Q: How does a minibinder grip a largely helical surface where greasy patches lie among charged side chains? The target is a bacterial HTH gntR-type domain-containing protein.

Target: MHIQLDFRSGQPIYLQIVEQIRQMVVSGELRPGDQLPTIRQLATDLRVNFNTVARAYRLLDEAGLISTQHGRGTYVWEAPSTESPQQLRWQGLEGLMNYCIQEALRLGYATGEIRQAFEGQLKTTEERDYDEEERG

Starting binder: SAENISDEEIRRELEFLLVKTKLQYFATREMKERMVRKVRENPELRRRLVELYRKAEAGEASNKEINRFLAELGFDAWLAIPFLELQ

The predicted pose of the binder on its target:
């Protein structure tokens, strides 16, 4: 398991650990039943405080992604779901989009305003990616 | 009884669990209806929903218990972790 921390990003280290573990499950690199390092092992490997890893593992456990069981250690939880990595990735995107739309509606934006704002930001992102590819 | 729970009751109890874990806006209408269908079609899931709802209503259910039940219905709460930490 390869986690790369960015101490300059402004994002808390425990959230970087959480996000990278979550992405490994979404990508299929970690699968249900796979073992994770102990909190101590991972803290040693990453050269971070024990409590930082413990906080990350607690969030993942509370969200139902990992579990700790006496005699088995910490592992990716074995849900009865048969979702593929592609299905998990799509569900994540759909949930994110729905969350943003619902929050905008709650704040009083109309669906037309939401569409226009989203399309504008997506176009800006696509223009940046294109420019970077031409330079590279 | 759990065996006679209506679709409307299933929706209300699932919505309560989603609100309690702050997932109600992450869950799309399609995701919610898929969960309702799975509960409607499975007597064991109906029994577990009723039991979990009563436990959650009494303040006795952990987020872990709720999130694991939702995952069995095809809703993976851990996909929403980044949003939950921003609240």
């Amino acid at each position: 398991m390869h986690i790369q921390l960015d101490f300059r990003s402004g994002q808390p280290i425990y959230l970087q650990i959480v996000e990278q573990i979550r992405q490994m499950v979404v990508s299929g690199e970690l699968r249900p039943g796979d073992q994770l390092p102990t909190i101590r092992q991972l803290a040693t490997d990453l050269r971070v405080n024990f409590n930082t890893v413990a906080r990350a593992y607690r969030l993942l456990d509370e969200a139902g992604l990992i579990s700790t069981q006496h005699g088995r250690g910490t592992y990716v939880w074995e849900a009865p779901s048969t979702e593929s990595p592609q299905q998990l990735r799509w569900q994540g995107l759909e949930g994110l989009m729905n969350y943003c739309i619902q929050e905008a509606l709650r704040l009083g934006y109309a669906t037309g305003e939401i569409r226009q704002a989203f399309e504008g930001q997506l176009k800006t992102t696509e223009e940046r990616d294109y420019d970077e590819e031409e330079r590279g | 009884s759990a065996e006679n729970i209506s679709d409307e009751e299933i929706r209300r109890e699932l919505e309560f669990l989603l609100v309690k874990t702050k997932l109600q806006y992450f869950a799309t209408r399609e995701m919610k209806e898929r969960m309702v269908r799975k509960v409607r079609e499975n007597p064991e899931l109906r029994r577990r929903l009723v039991e979990l709802y009563r436990k959650a209503e009494a303040g006795e259910a952990s987020n872990k218990e709720i999130n694991r039940f939702l995952a069995e219905l095809g809703f993976d709460a851990w996909l929403a972790i980044p949003f939950l930490e921003l609240q």

A: It has to cover the nonpolar patches without stranding charges or hydrogen-bonding groups. All structures and outcomes here are computed, not measured, with each substitution's effect inferred from a predicted complex.

Q: Does the A27V/K64E variant weaken or strengthen association?

A: It is predicted to weaken it. The binder's loop residue A27 makes a backbone hydrogen bond to target N98, and K64, in helix 4, forms a salt bridge with target D61. The variant has no reliable placement. Glutamate may repel D61, though valine could also contribute.

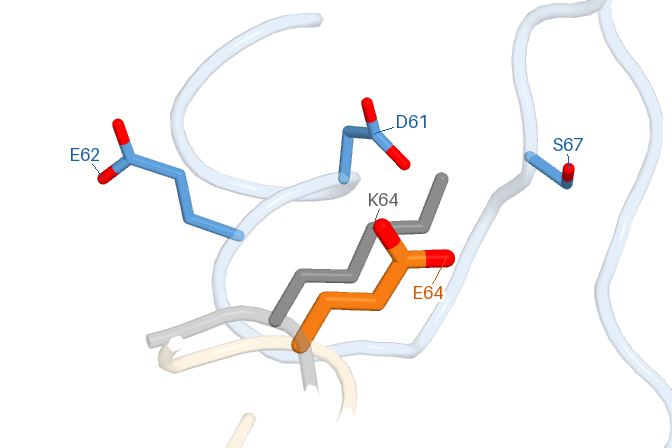
K64E near target D61, E62 and S67, with the old side chain gray, the new one orange and target residues blue. The close-ups each come from a single predicted structure, whose polar contacts are dashed; the text follows the consensus of the predictions, so the two can differ.

Q: Characterise the outcome of F26V/E72M/Q87M.

A: Impaired binding is predicted, with the docking left uncertain. In the starting binder, loop residue F26 rests on target G95, E72 in helix 4 touches target P80, and terminal Q87 hydrogen-bonds to target Y99. Valine may be too short to cover the surface that glycine leaves open.

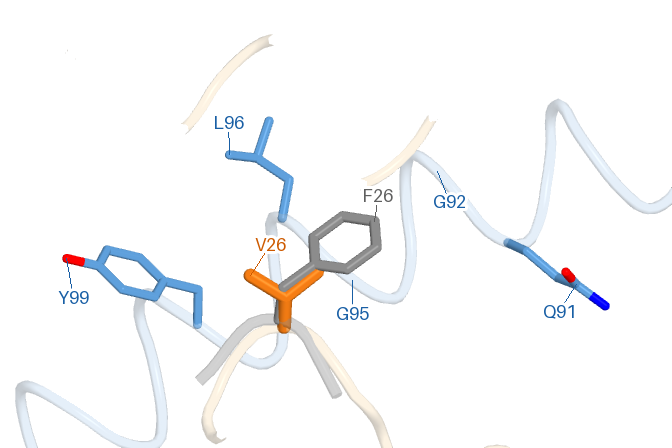
F26V beside target G95, L96 and Y99.

Q: I'm worried A27N/W78Y/E85R might wreck binding. Should I be?

A: Yes, predicted binding is far worse, and no clear pose emerges. Besides changing A27, this alters helix 5, where W78 lies against target R22, V25, V26, A63, L65 and L88, and E85 against target L15 and L59. A smaller, more polar ring and a long cation plausibly suit these greasy patches poorly.

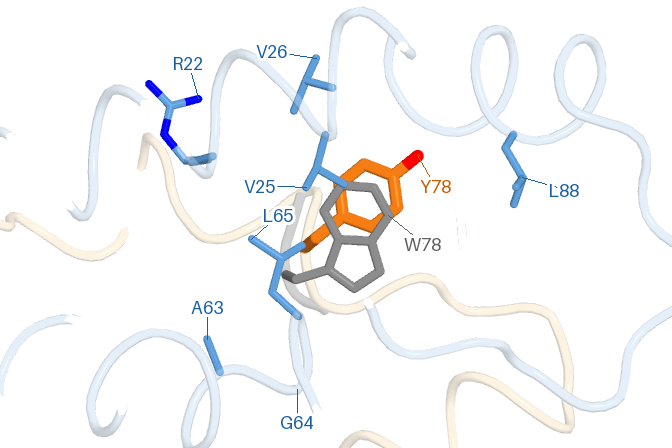
W78Y among target V25, V26, L65 and L88.

Q: Label K64N/L79D as gain, loss or neutral.

A: A large predicted loss. Asparagine gives up the salt bridge to target D61, while aspartate replaces a helix 5 leucine lying on target Q91 and G92. The model cannot settle the complex. Burying a carboxylate there could be costly, but neither change is isolated.

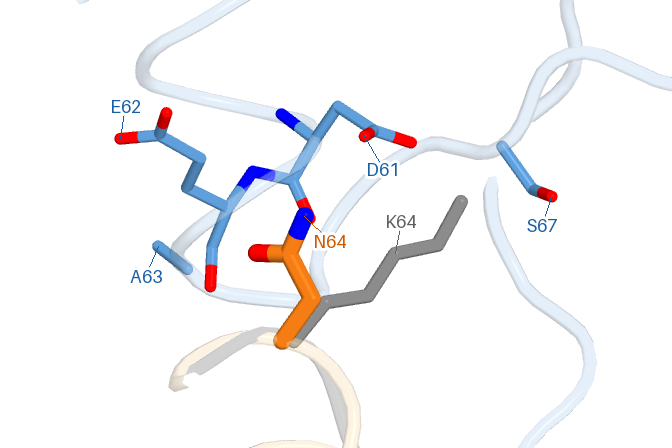
K64N near target D61 and E62, with the variant overlaid on the earlier design's pose.

Q: Does K64R/Q87E strengthen or weaken association?

A: Neither, by prediction, so the starting design stays. R64 retains the salt bridge to target D61. E87 loses the hydrogen bond to target Y99 and finds no lasting partner, suggesting that this bond is dispensable.

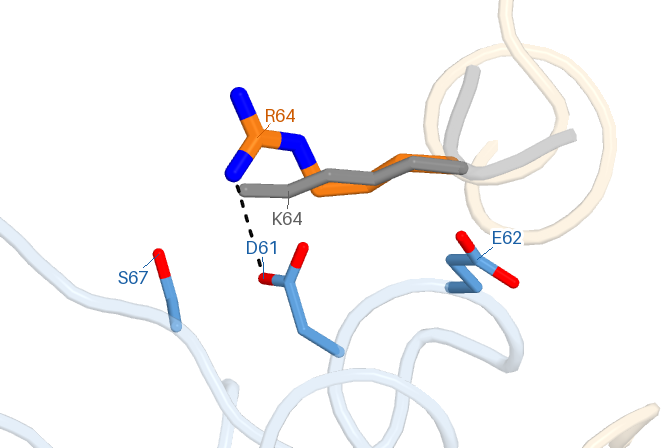
K64R beside target D61, E62 and S67.

Q: How would you characterise K64N/R68T/P82K?

A: Expected binding is greatly impaired, with no dependable arrangement. Along with K64's salt bridge, helix 4 gives up R68, which hydrogen-bonds to target S67 and lies against target W77. Threonine probably cannot reach as far. In helix 5, lysine replaces a proline that grazes target E19 and R22, and might repel the arginine.

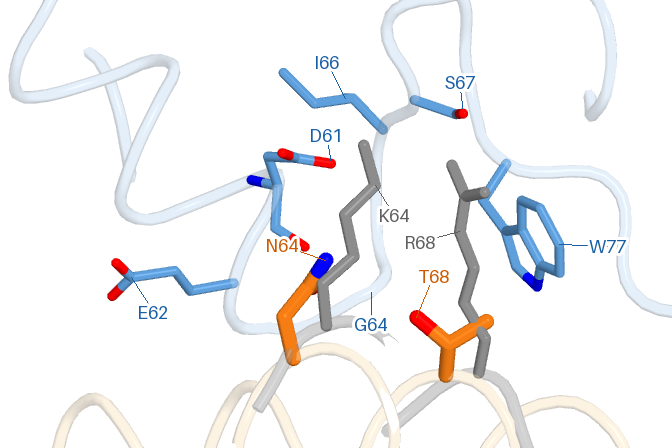
K64N and R68T near target D61, S67 and W77.

Q: Should I worry about F26S/T28Y/E85M?

A: Yes, binding is predicted to worsen. The binder's loop loses the ring over target G95 and gains bulk where T28 meets target E94 and N98. Methionine cannot replace E85's hydrogen bond to target Y14. Without a trustworthy pose, the cause stays open.

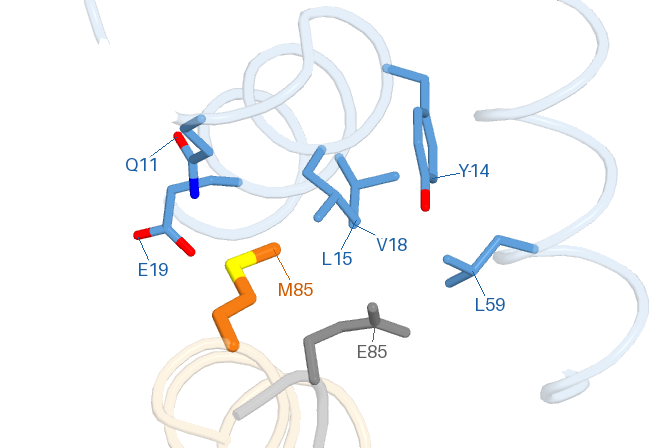
E85M near target Y14, L15 and L59.

Q: Is E72A/D76Y a gain, a loss or neutral?

A: A predicted gain, making this the best design so far. Binder loop residue D76 only brushes target E83, L88 and Q91, whereas Y76 packs against E83 and L88 and makes a backbone hydrogen bond to Q91. Replacing an acid near E83 with a broad ring plausibly helps. That comes despite A72 scarcely reaching target P80 and binder A71 leaving target W77.

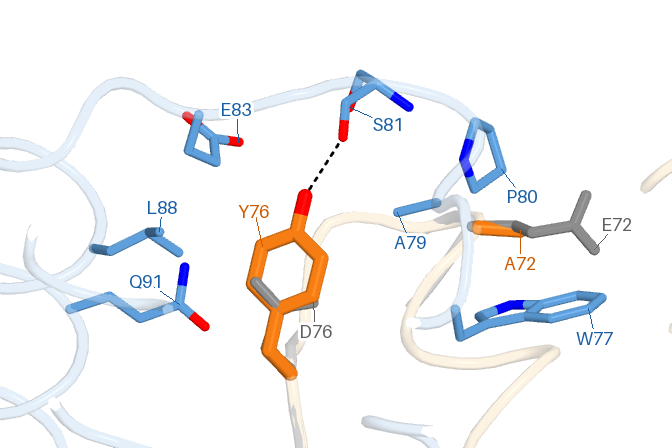
D76Y and E72A near target P80, E83, L88 and Q91.

Q: On that new background, does T28M/F75W/L79V weaken or strengthen association?

A: It weakens it greatly in the prediction. M28 keeps threonine's contacts with target E94 and N98, but W75, in a loop, loses phenylalanine's faint touch on target Q91. V79 only skims the target where leucine sat on Q91 and G92. Binder Y25 also loses its backbone bond to target Y99, and binder M31 leaves Q91 and E94. Shortening L79 may loosen the neighbouring interface.

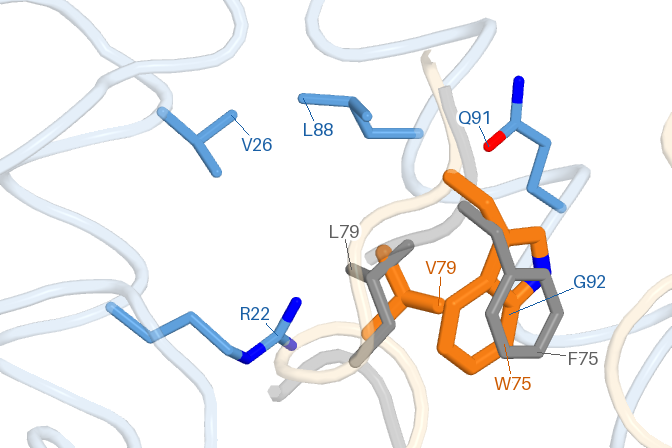
L79V and F75W near target L88, Q91 and G92.

Q: Characterise K64N/E85I.

A: Improved binding is predicted, and both substitutions carry forward. N64 trades the salt bridge for hydrogen bonds to target D61's side chain and backbone. Binder R68 now pairs with D61 and bonds to the backbone of target I66. I85 gives up the bond to target Y14 but keeps contact with L15 and L59, probably a better match for those leucines. The earlier losses involving K64N may therefore reflect its companion substitutions.

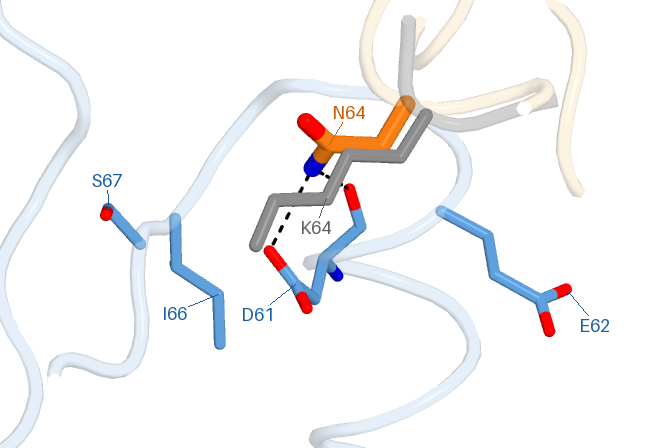
K64N beside target D61, I66 and S67.

Q: Might Y76D/W78F wreck binding?

A: Yes, modelled binding falls sharply and the placement becomes unreliable. Aspartate removes the ring lying on target E83 and L88, along with its hydrogen bond to target S81. Phenylalanine may underfill tryptophan's site around target V25, V26 and L65. The starting design tolerates D76, which casts some suspicion on F78.

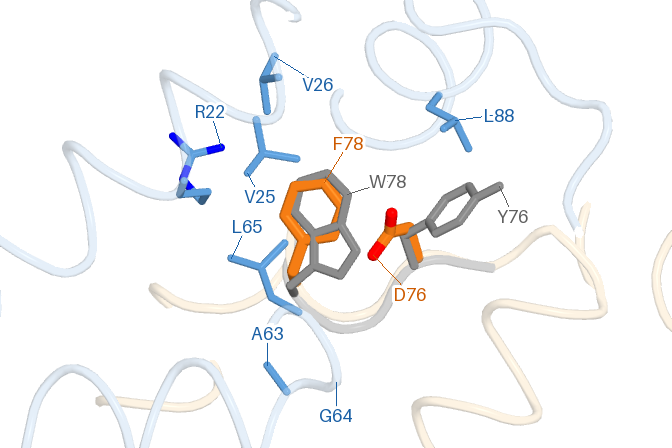
W78F, from the Y76D/W78F variant, near target V25, V26, L65 and L88.

Q: Gain, loss or neutral for W78I/L79F/I81F?

A: A large computed loss, with no convincing pose. Helix 5 shrinks at W78 and grows both at L79, over target Q91 and G92, and at I81, against target V18, L60 and A63. All the replacements are hydrophobic, so shape seems to matter as well as greasiness.

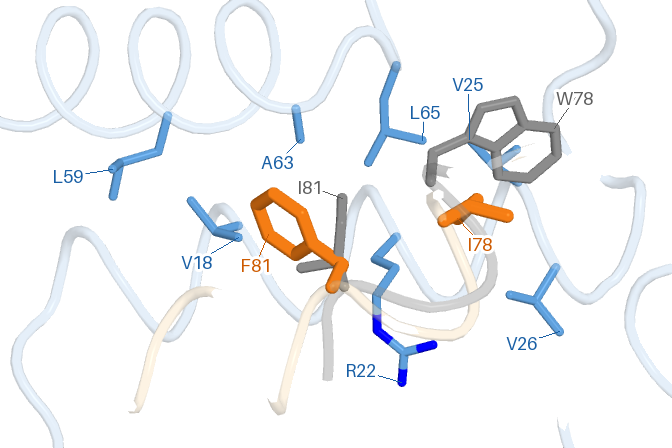
W78I and I81F near target V18, V25, V26 and A63.

Q: Does Y25H/N64K strengthen or weaken association?

A: The model expects it to weaken. In the binder's loop, H25 keeps tyrosine's backbone bonds to target N98 and Y99 and its packing on Y99 and Q102. K64 regains the salt bridge to target D61 in place of asparagine's hydrogen bonds. These contacts do not readily explain the decline.

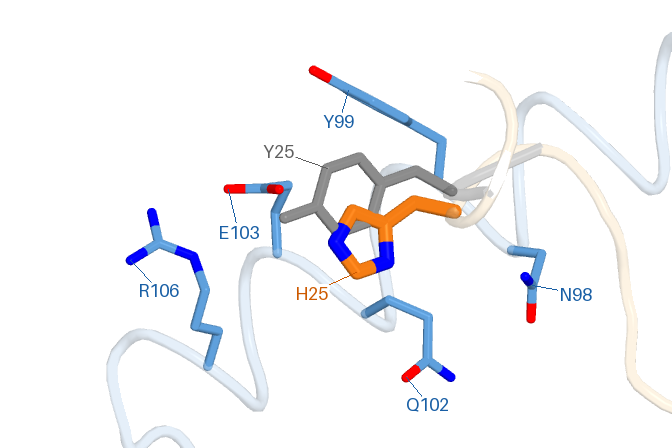
Y25H beside target N98, Y99 and Q102.

Q: Characterise the outcome of Y25D/R68L/P82W.

A: Predicted binding is severely impaired, and the docking is unresolved. Aspartate removes the ring against target Y99 and Q102. Leucine cannot supply R68's polar bonds to target D61, I66 and S67. Tryptophan adds bulk where P82 lightly meets target E19 and R22. Any of these could be responsible.

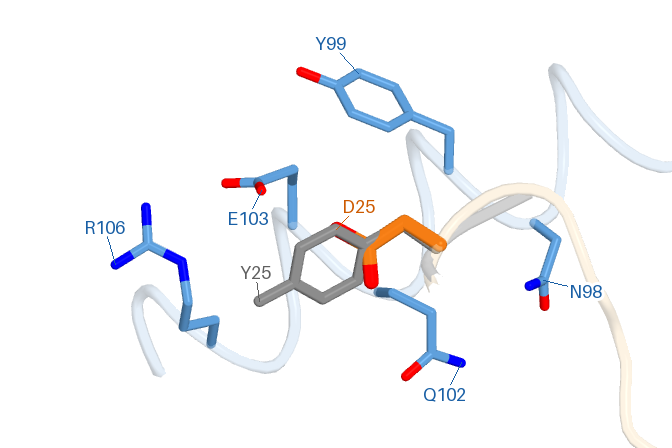
Y25D near target Y99, Q102 and E103, with the variant overlaid on the earlier design's pose.

Q: Should Y25L/E30L worry me?

A: Yes, binding is expected to be much worse, and the model finds no firm placement. L30 removes an acid in helix 2 near target E94, which ought to ease repulsion. That points tentatively to L25, which lacks a flat ring to lay against target Y99 and Q102.

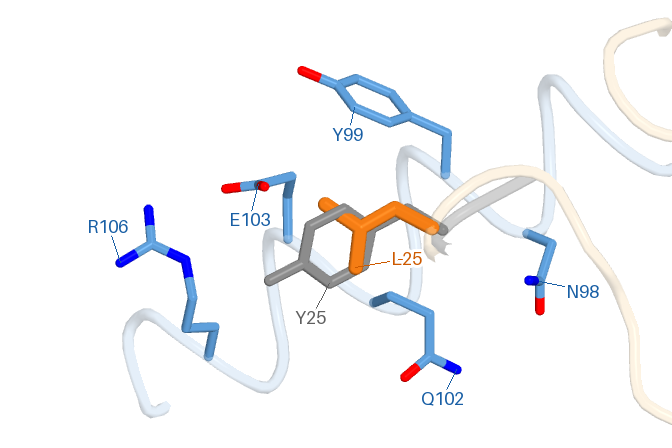
Y25L near target N98, Y99 and Q102, with the variant overlaid on the earlier design's pose.

Q: Label E30N/E57R/F83V as gain, loss or neutral.

A: A predicted gain, and all the substitutions are kept. N30 removes the like charge near target E94 without making a steady contact. Position 57, in helix 3, has no lasting target partner before or after. In helix 5, V83 touches target L96 and Y99, where F83 had come to touch only L96.

Elsewhere, binder R34 pairs with target E83, N64 meets target E62, and L79 reaches target L88. Binder M31 leaves target E94, and N64 and R68 lose their bonds to the target backbone. Charge relief and repacking may both help.

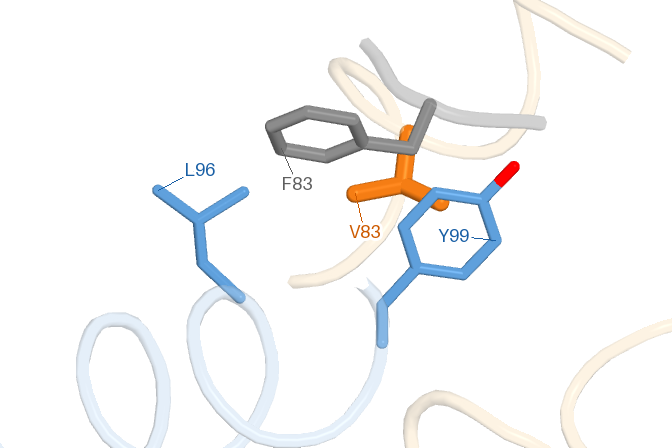
F83V beside target L96 and Y99.

Q: Which design is best overall?

A: The one carrying E30N/E57R/K64N/E72A/D76Y/F83V/E85I. Its predicted binding is far better than the start's, with a confidently modelled interface.

Final binder: SAENISDEEIRRELEFLLVKTKLQYFATRNMKERMVRKVRENPELRRRLVELYRKARAGEASNNEINRFLAALGFYAWLAIPVLILQ

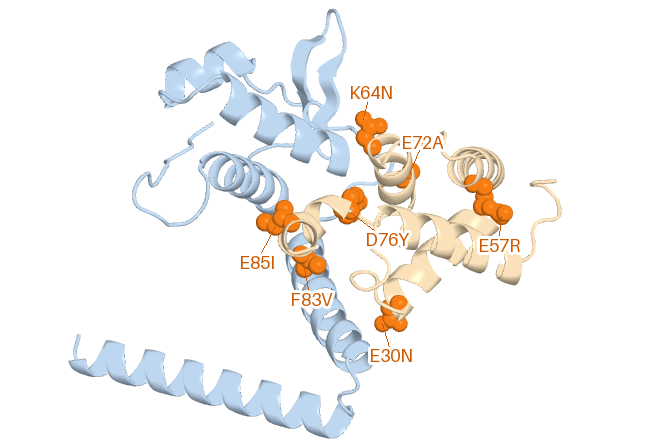
The final complex, with the target pale blue, the binder pale orange and side chains that differ from the start as orange spheres.

Q: What does this target want from a binder?

A: The predictions favor a well-fitted hydrophobic helix 5. That means tryptophan at binder position 78 against target V25, V26 and L65, leucine at 79 over Q91 and G92, and branched aliphatic residues at 81, 83 and 85, against V18, L96 and L15 respectively.

They also favor aromatic loop residues, with binder Y25 on target Y99 and Q102, F26 on G95 and L96, and Y76 on E83 and L88. The backbone of binder residues 25 and 27 hydrogen-bonds to target N98. The target's acids suit polar or basic partners, with binder N64 and R68 at D61, and binder R34 at E83.

They disfavor acids facing target D61, E83 or E94, charges on the greasy patches, and shrinking Y25, F26, R68, W78 or L79. Because every variant combines substitutions, each single-position preference remains an inference.